Redesigning a minibinder against a Flavobacteriaceae toxin

Target, a Flavobacteriaceae toxin or possibly one domain of it: MGNYKLSSRATVDISDIYMYGINKFGVKLSKSYVLELHQNLNLLIKHKELWRPAFYIKNGLFKYSYKSHIIFFVEDEHFVFISRILHKTMDFRSHL

Starting design, an 83-residue minibinder: DEEDFEVVLYRRDGGVVLVVRYRESGSERLLYMDPDGDMYEVPPDFEEEDLLRGPRVEASSEERVLKTVAKIYLMYLEEEEEQ

Co-folded model of the target and the binder:
Amino acid sequence: MGNYKLSSRATVDISDIYMYGINKFGVKLSKSYVLELHQNLNLLIKHKELWRPAFYIKNGLFKYSYKSHIIFFVEDEHFVFISRILHKTMDFRSHL
Amino acid sequence: DEEDFEVVLYRRDGGVVLVVRYRESGSERLLYMDPDGDMYEVPPDFEEEDLLRGPRVEASSEERVLKTVAKIYLMYLEEEEEQ
């Protein structure tokens, strides 16, 4: 069991990343990408030194970069709350 | 827009339990995706062995997204077992 919760929007983000990857690159590469994404979700919750502030977007917001995507999250009592997982070329303010 | 939720996933009996908490109402929904990818409602007062007692879940847009993420999570767990 991971020490993180997914927001509804982050849940959609993960699904979209997987489905887009299947369409664009095929099942094998898309699977590999989302598996590594999950590995990095578990990594970031264990290693706060990897967190970068994104306070210019929203007070208390942190970010962590994995390849083409940026994971946006906040710290909640005993969990990390994953707010969004957005492609690095997106306008983050309009999505957060 | 649909009501915002938080979801936690964990492995159970070769499948995935999803605990969905709706942020405004505070209600909870428990779902189980078995190893074959079929998803079921889980009663709120279930015994551990009763994961498949609820009705099979029809795929609305919310349930499809949850099922996809549960499948990804299960693939992740299976890859770790093979290492």
């Amino acid at each position: 069991m991971g020490n993180y919760k997914l927001s509804s929007r982050a849940t959609v983000d993960i699904s979209d990343i997987y489905m887009y990857g299947i369409n664009k690159f095929g099942v094998k590469l898309s699977k590999s990408y989302v598996l590594e994404l999950h590995q990095n979700l578990n990594l970031l919750i264990k290693h706060k030194e990897l967190w970068r502030p994104a306070f210019y977007i929203k007070n208390g917001l942190f970010k962590y970069s994995y390849k083409s995507h940026i994971i946006f999250f906040v710290e909640d009592e005993h969990f990390v709350f994953i707010s969004r997982i957005l492609h690095k070329t997106m306008d983050f303010r309009s999505h957060l | 827009d649909e009501e915002d939720f938080e979801v936690v996933l964990y492995r159970r009996d070769g499948g995935v339990v999803l605990v969905v908490r709706y942020r405004e109402s505070g209600s909870e929904r428990l779902l189980y995706m078995d190893p074959d990818g079929d998803m079921y409602e889980v009663p709120p007062d279930f015994e551990e062995e009763d994961l498949l007692r609820g009705p099979r879940v029809e795929a609305s847009s919310e349930e499809r997204v949850l099922k996809t993420v549960a499948k990804i999570y299960l693939m992740y767990l299976e890859e770790e077992e093979e290492q």

The site has two parts. The binder's first strand pairs with a target strand, making backbone hydrogen bonds to target Leu6 and to Ser8, where a helix begins. The binder's first helix lies across a helical surface of the target that includes Thr11, Ile14, Tyr18, Leu35, His38 and Asn42. All the structures and binding effects here are computed, not measured. Each trial is compared with the baseline, the best design up to that point.

Trial 1. I72L changes a binder helix residue that rests against target Tyr18, Val34 and His38. The thing to know about I72L is that it leaves the predicted interaction essentially alone. Leu72 keeps Tyr18 and Val34 but lets go of His38, and binder Met75 slips off Tyr18. A hydrophobic side chain of the same size probably serves about equally well. The baseline keeps Ile72.

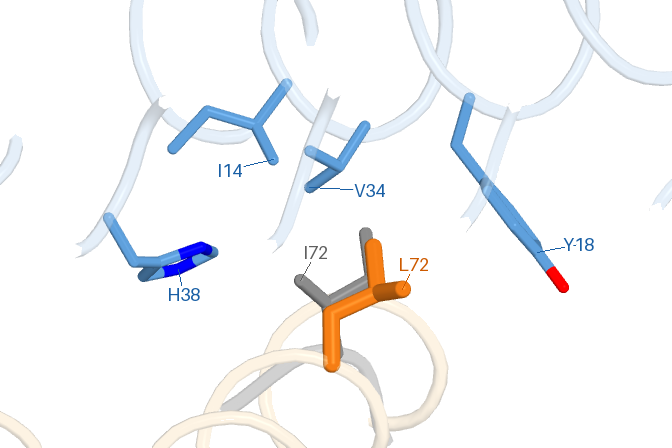
I72L, with the old side chain in gray, the new one in orange, and target Ile14, Tyr18, Val34 and His38 in blue. Dashes in these pictures mark polar contacts in a single prediction; the discussion ignores those that don't recur across predictions.

Trial 2. D4Y, E6I and Y10W come together. Binder Asp4, in a loop, grazes target Ser8. On the first strand, Glu6 forms a salt bridge with target Lys5 and touches Phe81, while Tyr10 has no regular partner. In this variant, the predicted interaction is greatly weakened. The binder can no longer be placed reliably. Extra bulk and lost negative charge may disturb the strand pairing, but no single mutation can be blamed, and all are dropped.

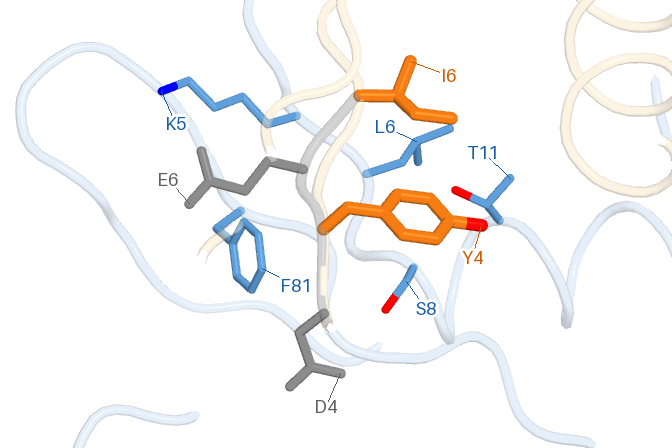
E6I and D4Y, with the variant laid onto the earlier design's pose beside target Lys5, Leu6, Ser8, Thr11 and Phe81.

Trial 3. F5E replaces a binder strand residue whose ring lies against target Ser8 and Thr11 and whose backbone hydrogen-bonds to Ser8. Engineered into the baseline, the mutation is predicted to loosen binding severely. No dependable arrangement of the complex emerges. A carboxylate is probably a poor substitute for a ring covering the start of the target helix, since it is costly to shield from water. Phe5 stays.

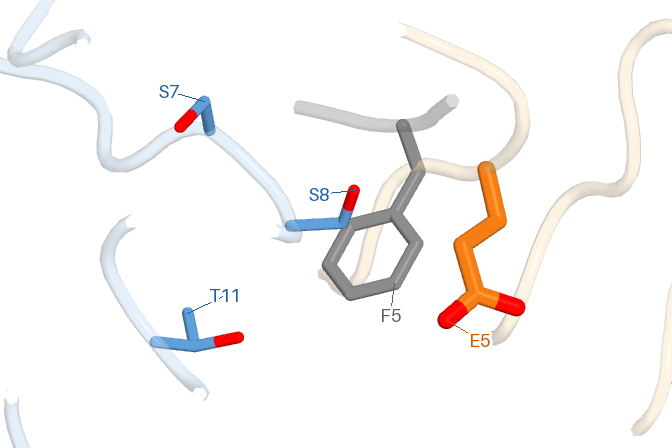
F5E beside target Ser7, Ser8 and Thr11.

Trial 4. F5Y, L9F and E79Q span the binder's strand and helix. Phe5 lies against target Ser8 and Thr11, Leu9 only brushes target Leu6, and Glu79 leans on target Leu35. With these mutations, binding is expected to increase relative to the baseline. Tyr5 keeps the Ser8 contacts, though not Thr11, Phe9 settles against Leu6, and Gln79 merely skims Leu35 and Gln39. Binder Val69 and Tyr73 pick up target Ser15 and His38, while Val8 and Met75 lose target Lys5 and Tyr18. Better coverage of Leu6 may contribute, but the effects are not separated. All three mutations enter the baseline.

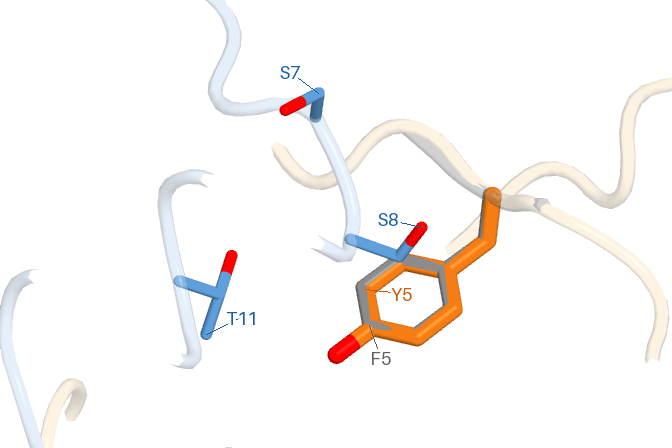
F5Y beside target Ser7, Ser8 and Thr11.

Trial 5. F9M exchanges the binder ring on target Leu6 for a flexible side chain. Introducing it leaves the predicted affinity about unchanged. Met9 hardly reaches Leu6, and among other small shifts binder Tyr5 gains a hydrogen bond to target Thr11. This suggests that a ring at position 9 is not essential. The baseline retains Phe9.

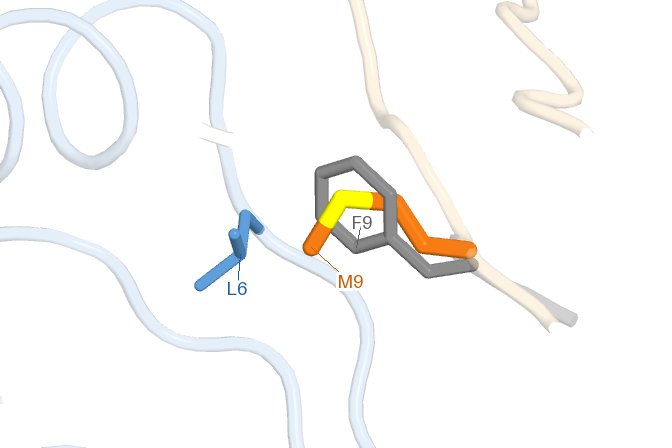
F9M beside target Leu6.

Trial 6. Y5I puts a branched aliphatic residue where binder Tyr5 lies against target Ser8 and bonds to its backbone. With Y5I, the modelled hold on the target loosens sharply. Ile5 preserves both Ser8 contacts, but binder Val7 loses its packing against target Leu6, and Ile72 loses His38. Binder Val8 and Met75 regain target Lys5 and Tyr18. The contacts only partly explain so large a drop, but together with F5E it suggests that position 5 needs a flat ring, and that hydrophobicity alone is not enough. Tyr5 stays.

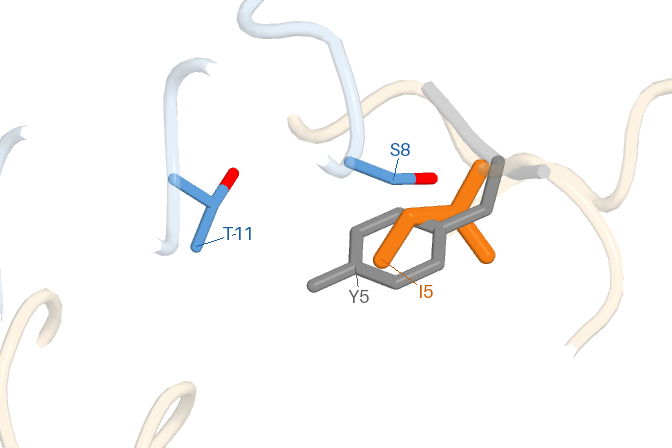
Y5I beside target Ser8 and Thr11.

Trial 7. Y76I alters a binder helix residue that lies along target His38 and Gln39 and hydrogen-bonds to Asn42. The thing to know here is that the predicted interaction weakens. Ile76 touches Leu35 and His38 but neither Gln39 nor Asn42. Binder Ile72 also loses His38, although Tyr73 gains packing and a hydrogen bond with target Tyr4. Isoleucine probably lacks the reach and polar tip that suit this patch, and the baseline keeps Tyr76.

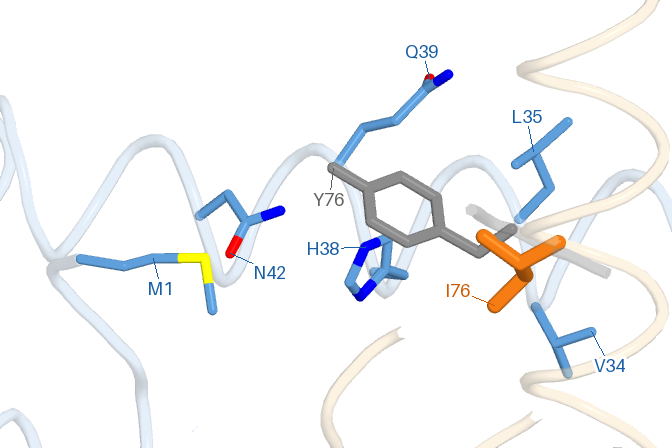
Y76I among target residues including Leu35, His38, Gln39 and Asn42.

Trial 8. Y76K replaces the same binder tyrosine, with its contacts to target His38, Gln39 and Asn42, by a long, charged side chain. In this variant, the computed interaction is weakened. Lys76 reaches His38 and Gln39 but makes no bond to Asn42. Binder Gln79 gains a hydrogen bond to Gln39, while Tyr73 comes off His38. Both replacements lose the ring and the Asn42 bond, so either or both may be what matters. Tyr76 stays.

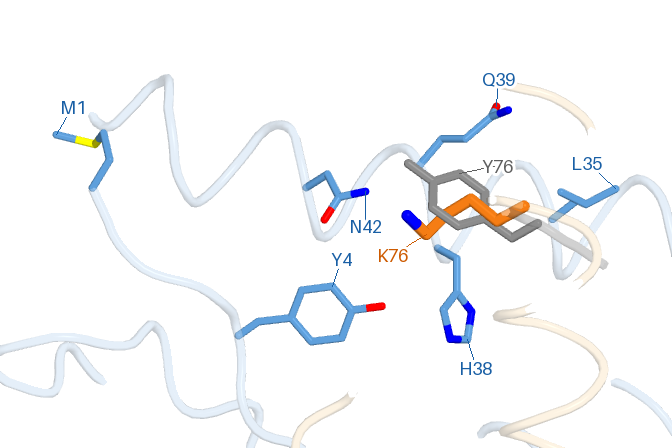
Y76K among target residues including Leu35, His38, Gln39 and Asn42.

Trial 9. E6Q neutralizes the binder glutamate that pairs with target Lys5 and touches Phe81. Engineered into the baseline, it is predicted to preserve binding. Gln6 still lies along Lys5, without the salt bridge or the Phe81 contact. Binder Thr68 and Tyr76 add packing against target Met19 and Asn42, and Tyr73 loses His38. The salt bridge seems to be worth little, perhaps because water competes for both charges. Glu6 remains in the baseline.

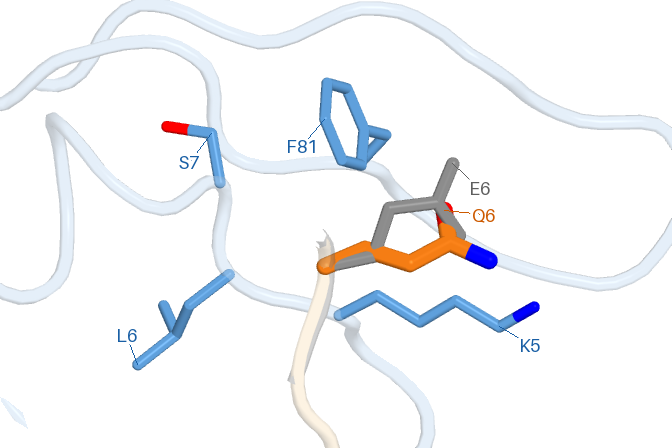
E6Q beside target Lys5, Leu6, Ser7 and Phe81.

Trial 10. R21E reverses the charge of Arg21, on the binder's second strand, which sits near the similarly positive target Lys5. Binding is expected to decrease relative to the baseline. Glu21 finds no lasting partner on the target, so the apparent repulsion is not turned into a salt bridge. The contacts do not explain the loss, though arginine may help balance charge within this acidic binder. Arg21 stays.

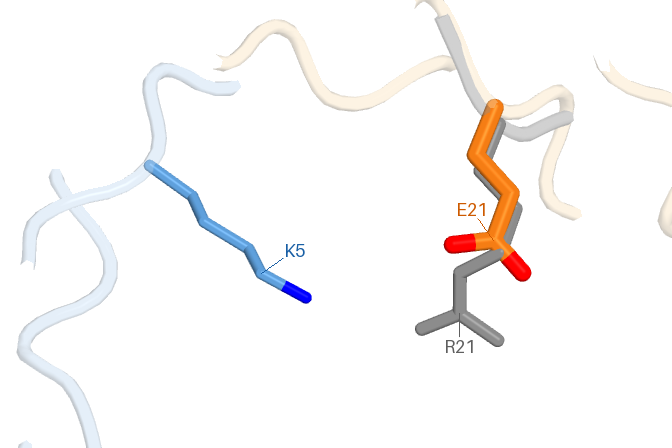
R21E beside target Lys5.

Trial 11. A59G removes a methyl group from a binder loop residue that has no persistent contact with the target. Introducing it increases the predicted affinity. Gly59 makes no contact either. Elsewhere, binder Tyr5 gains a hydrogen bond to target Thr11 and Val8 meets target Phe79, while the binder helix gives up some contacts with Ser15 and His38. A more flexible loop might let the strand seat differently, but any such effect is indirect. Gly59 joins the baseline.

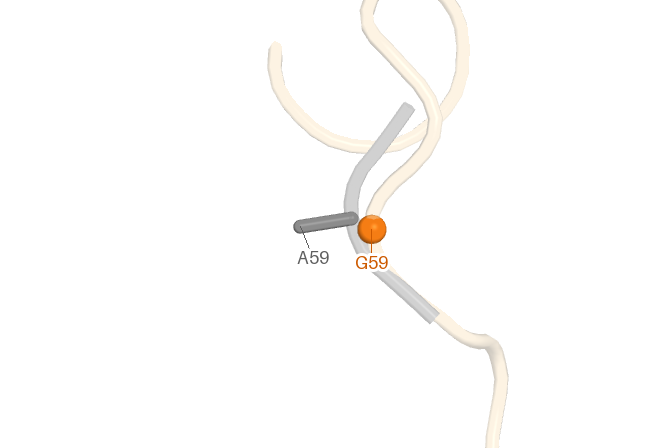
A59G, with no target residue near enough to be drawn.

Trial 12. V7M lengthens a binder strand residue that both hydrogen-bonds to the backbone of target Leu6 and nestles against it. With V7M, the modelled hold is about unchanged. Met7 keeps the backbone bond but loses the packing. Binder Val69 and Tyr73 recover target Ser15 and His38, while the new Thr11 hydrogen bond and Phe79 contact disappear. These shifts may offset one another, with the backbone holding the strands in register. The baseline keeps Val7.

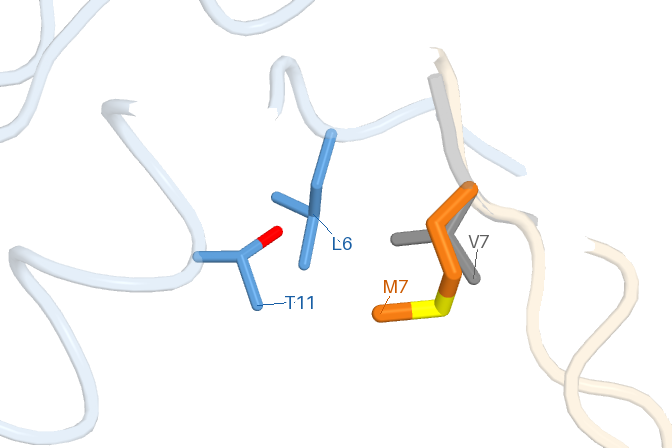
V7M beside target Leu6 and Thr11.

Trial 13. G54F adds a large ring at a binder loop position with no regular target partner. The thing to know about G54F is that it strengthens the predicted interaction. Phe54 does not engage the target, but binder Tyr73 returns to target His38, and Glu80 gains a hydrogen bond to target Gln39. The ring may steady the binder's own fold, although the contacts do not show how. Phe54 is carried forward.

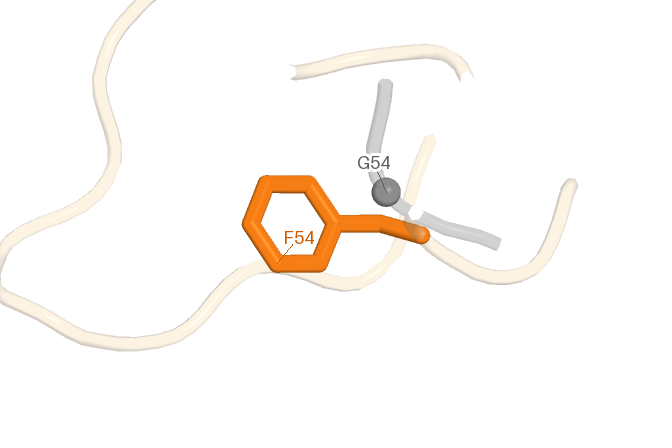
G54F, with no target residue near enough to be drawn.

Trial 14. T68H enlarges a binder helix residue that touches target Ser15. In this variant, the computed interaction is preserved at about the same level. His68 hydrogen-bonds to Ser15 and spreads onto target Tyr18 and Met19. The added contacts may only repay the cost of taking a polar ring out of water. Thr68 stays.

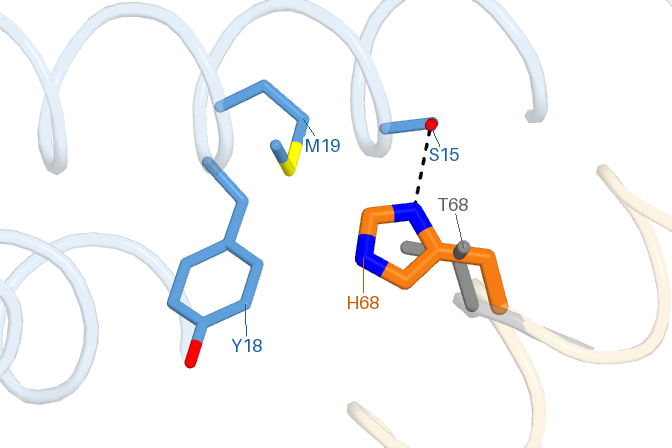
T68H beside target Ser15, Tyr18 and Met19.

Trial 15. Y5T, R23M and L66N come together. Binder Tyr5 now covers target Ser8 and Thr11 as well as making its backbone bond. Arg23, in a loop, grazes target Phe81, and Leu66, in the helix, grazes Thr11. Engineered into the baseline, these mutations are predicted to loosen binding drastically. The binder's position becomes too uncertain to assign contacts. Loss of the ring at position 5 would fit F5E and Y5I, but the other mutations may contribute, with Asn66 perhaps unsettling the helix. None is kept.

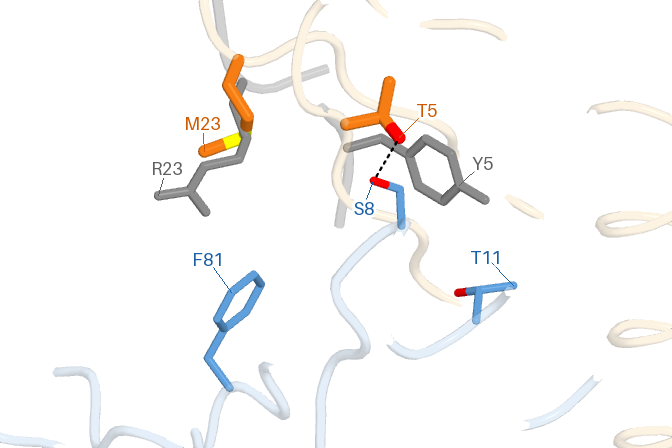
Y5T and R23M with target Ser8, Thr11 and Phe81.

Trial 16. V8W, V69A and M75T enlarge one binder strand residue and shrink two in the helix. Val8 touches target Lys5 and Phe79, Val69 sits against Thr11 and Ile14, and Met75 spans Tyr18, Lys31 and Leu35. Binding is expected to fall far below the baseline. Trp8 keeps Lys5 but trades Phe79 for target Met1, Ala69 loses Ile14 and scarcely reaches Thr11, and Thr75 loses Tyr18. Binder Glu6 also comes off target Phe81. A thinner hydrophobic face on the helix is a plausible cause, though the tryptophan may share the blame. The baseline stands.

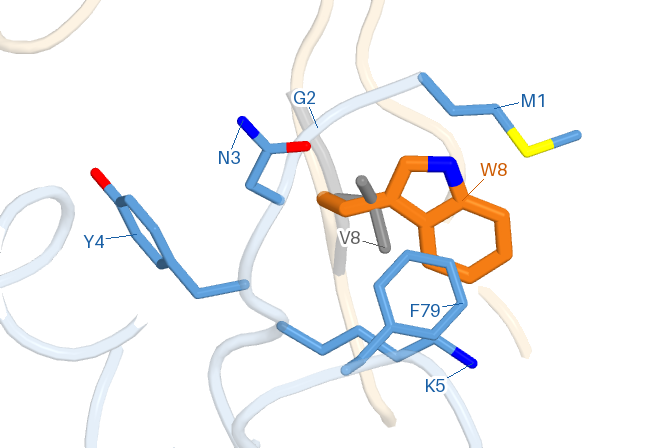
V8W among target residues including Met1, Lys5 and Phe79.

The best design is the one from trial 13, which carries F5Y, L9F, G54F, A59G and E79Q. Its interface is modelled with confidence, and it is predicted to bind far better than the starting design.

Final design: DEEDYEVVFYRRDGGVVLVVRYRESGSERLLYMDPDGDMYEVPPDFEEEDLLRFPRVEGSSEERVLKTVAKIYLMYLEQEEEQ

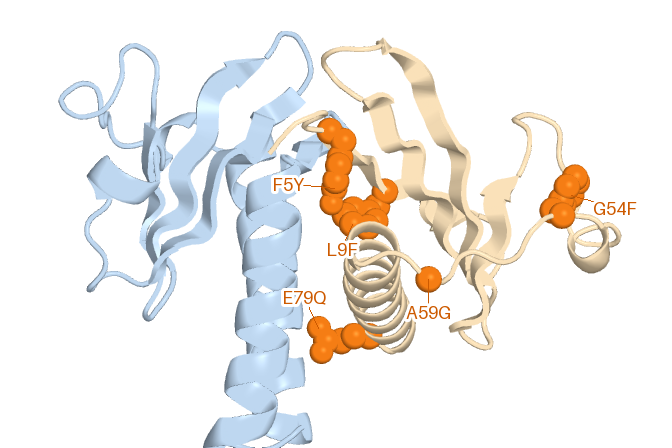
The final complex, with the target in pale blue, the binder in pale orange, and side chains that differ from the start as orange spheres.

Against this target, the predictions favor a binder strand whose positions 5 and 7 bond to the backbone of target Ser8 and Leu6, with phenylalanine or tyrosine at position 5. On the binder helix they favor tyrosine at 76, lying along target His38 and Gln39 and bonding to Asn42. Hydrophobic residues at binder positions 65, 69, 72 and 75 cover much of the remaining helical surface. There is latitude for glutamine at 6, methionine at 7 or 9, histidine at 68 and leucine at 72, each tolerated singly without a clear gain. Binder loop residues count even without target contacts, with Phe54 and Gly59 both favored. The predictions argue against losing the ring at 5 or 76, reversing the charge at 21, or shrinking 69 and 75 while adding bulk at 8.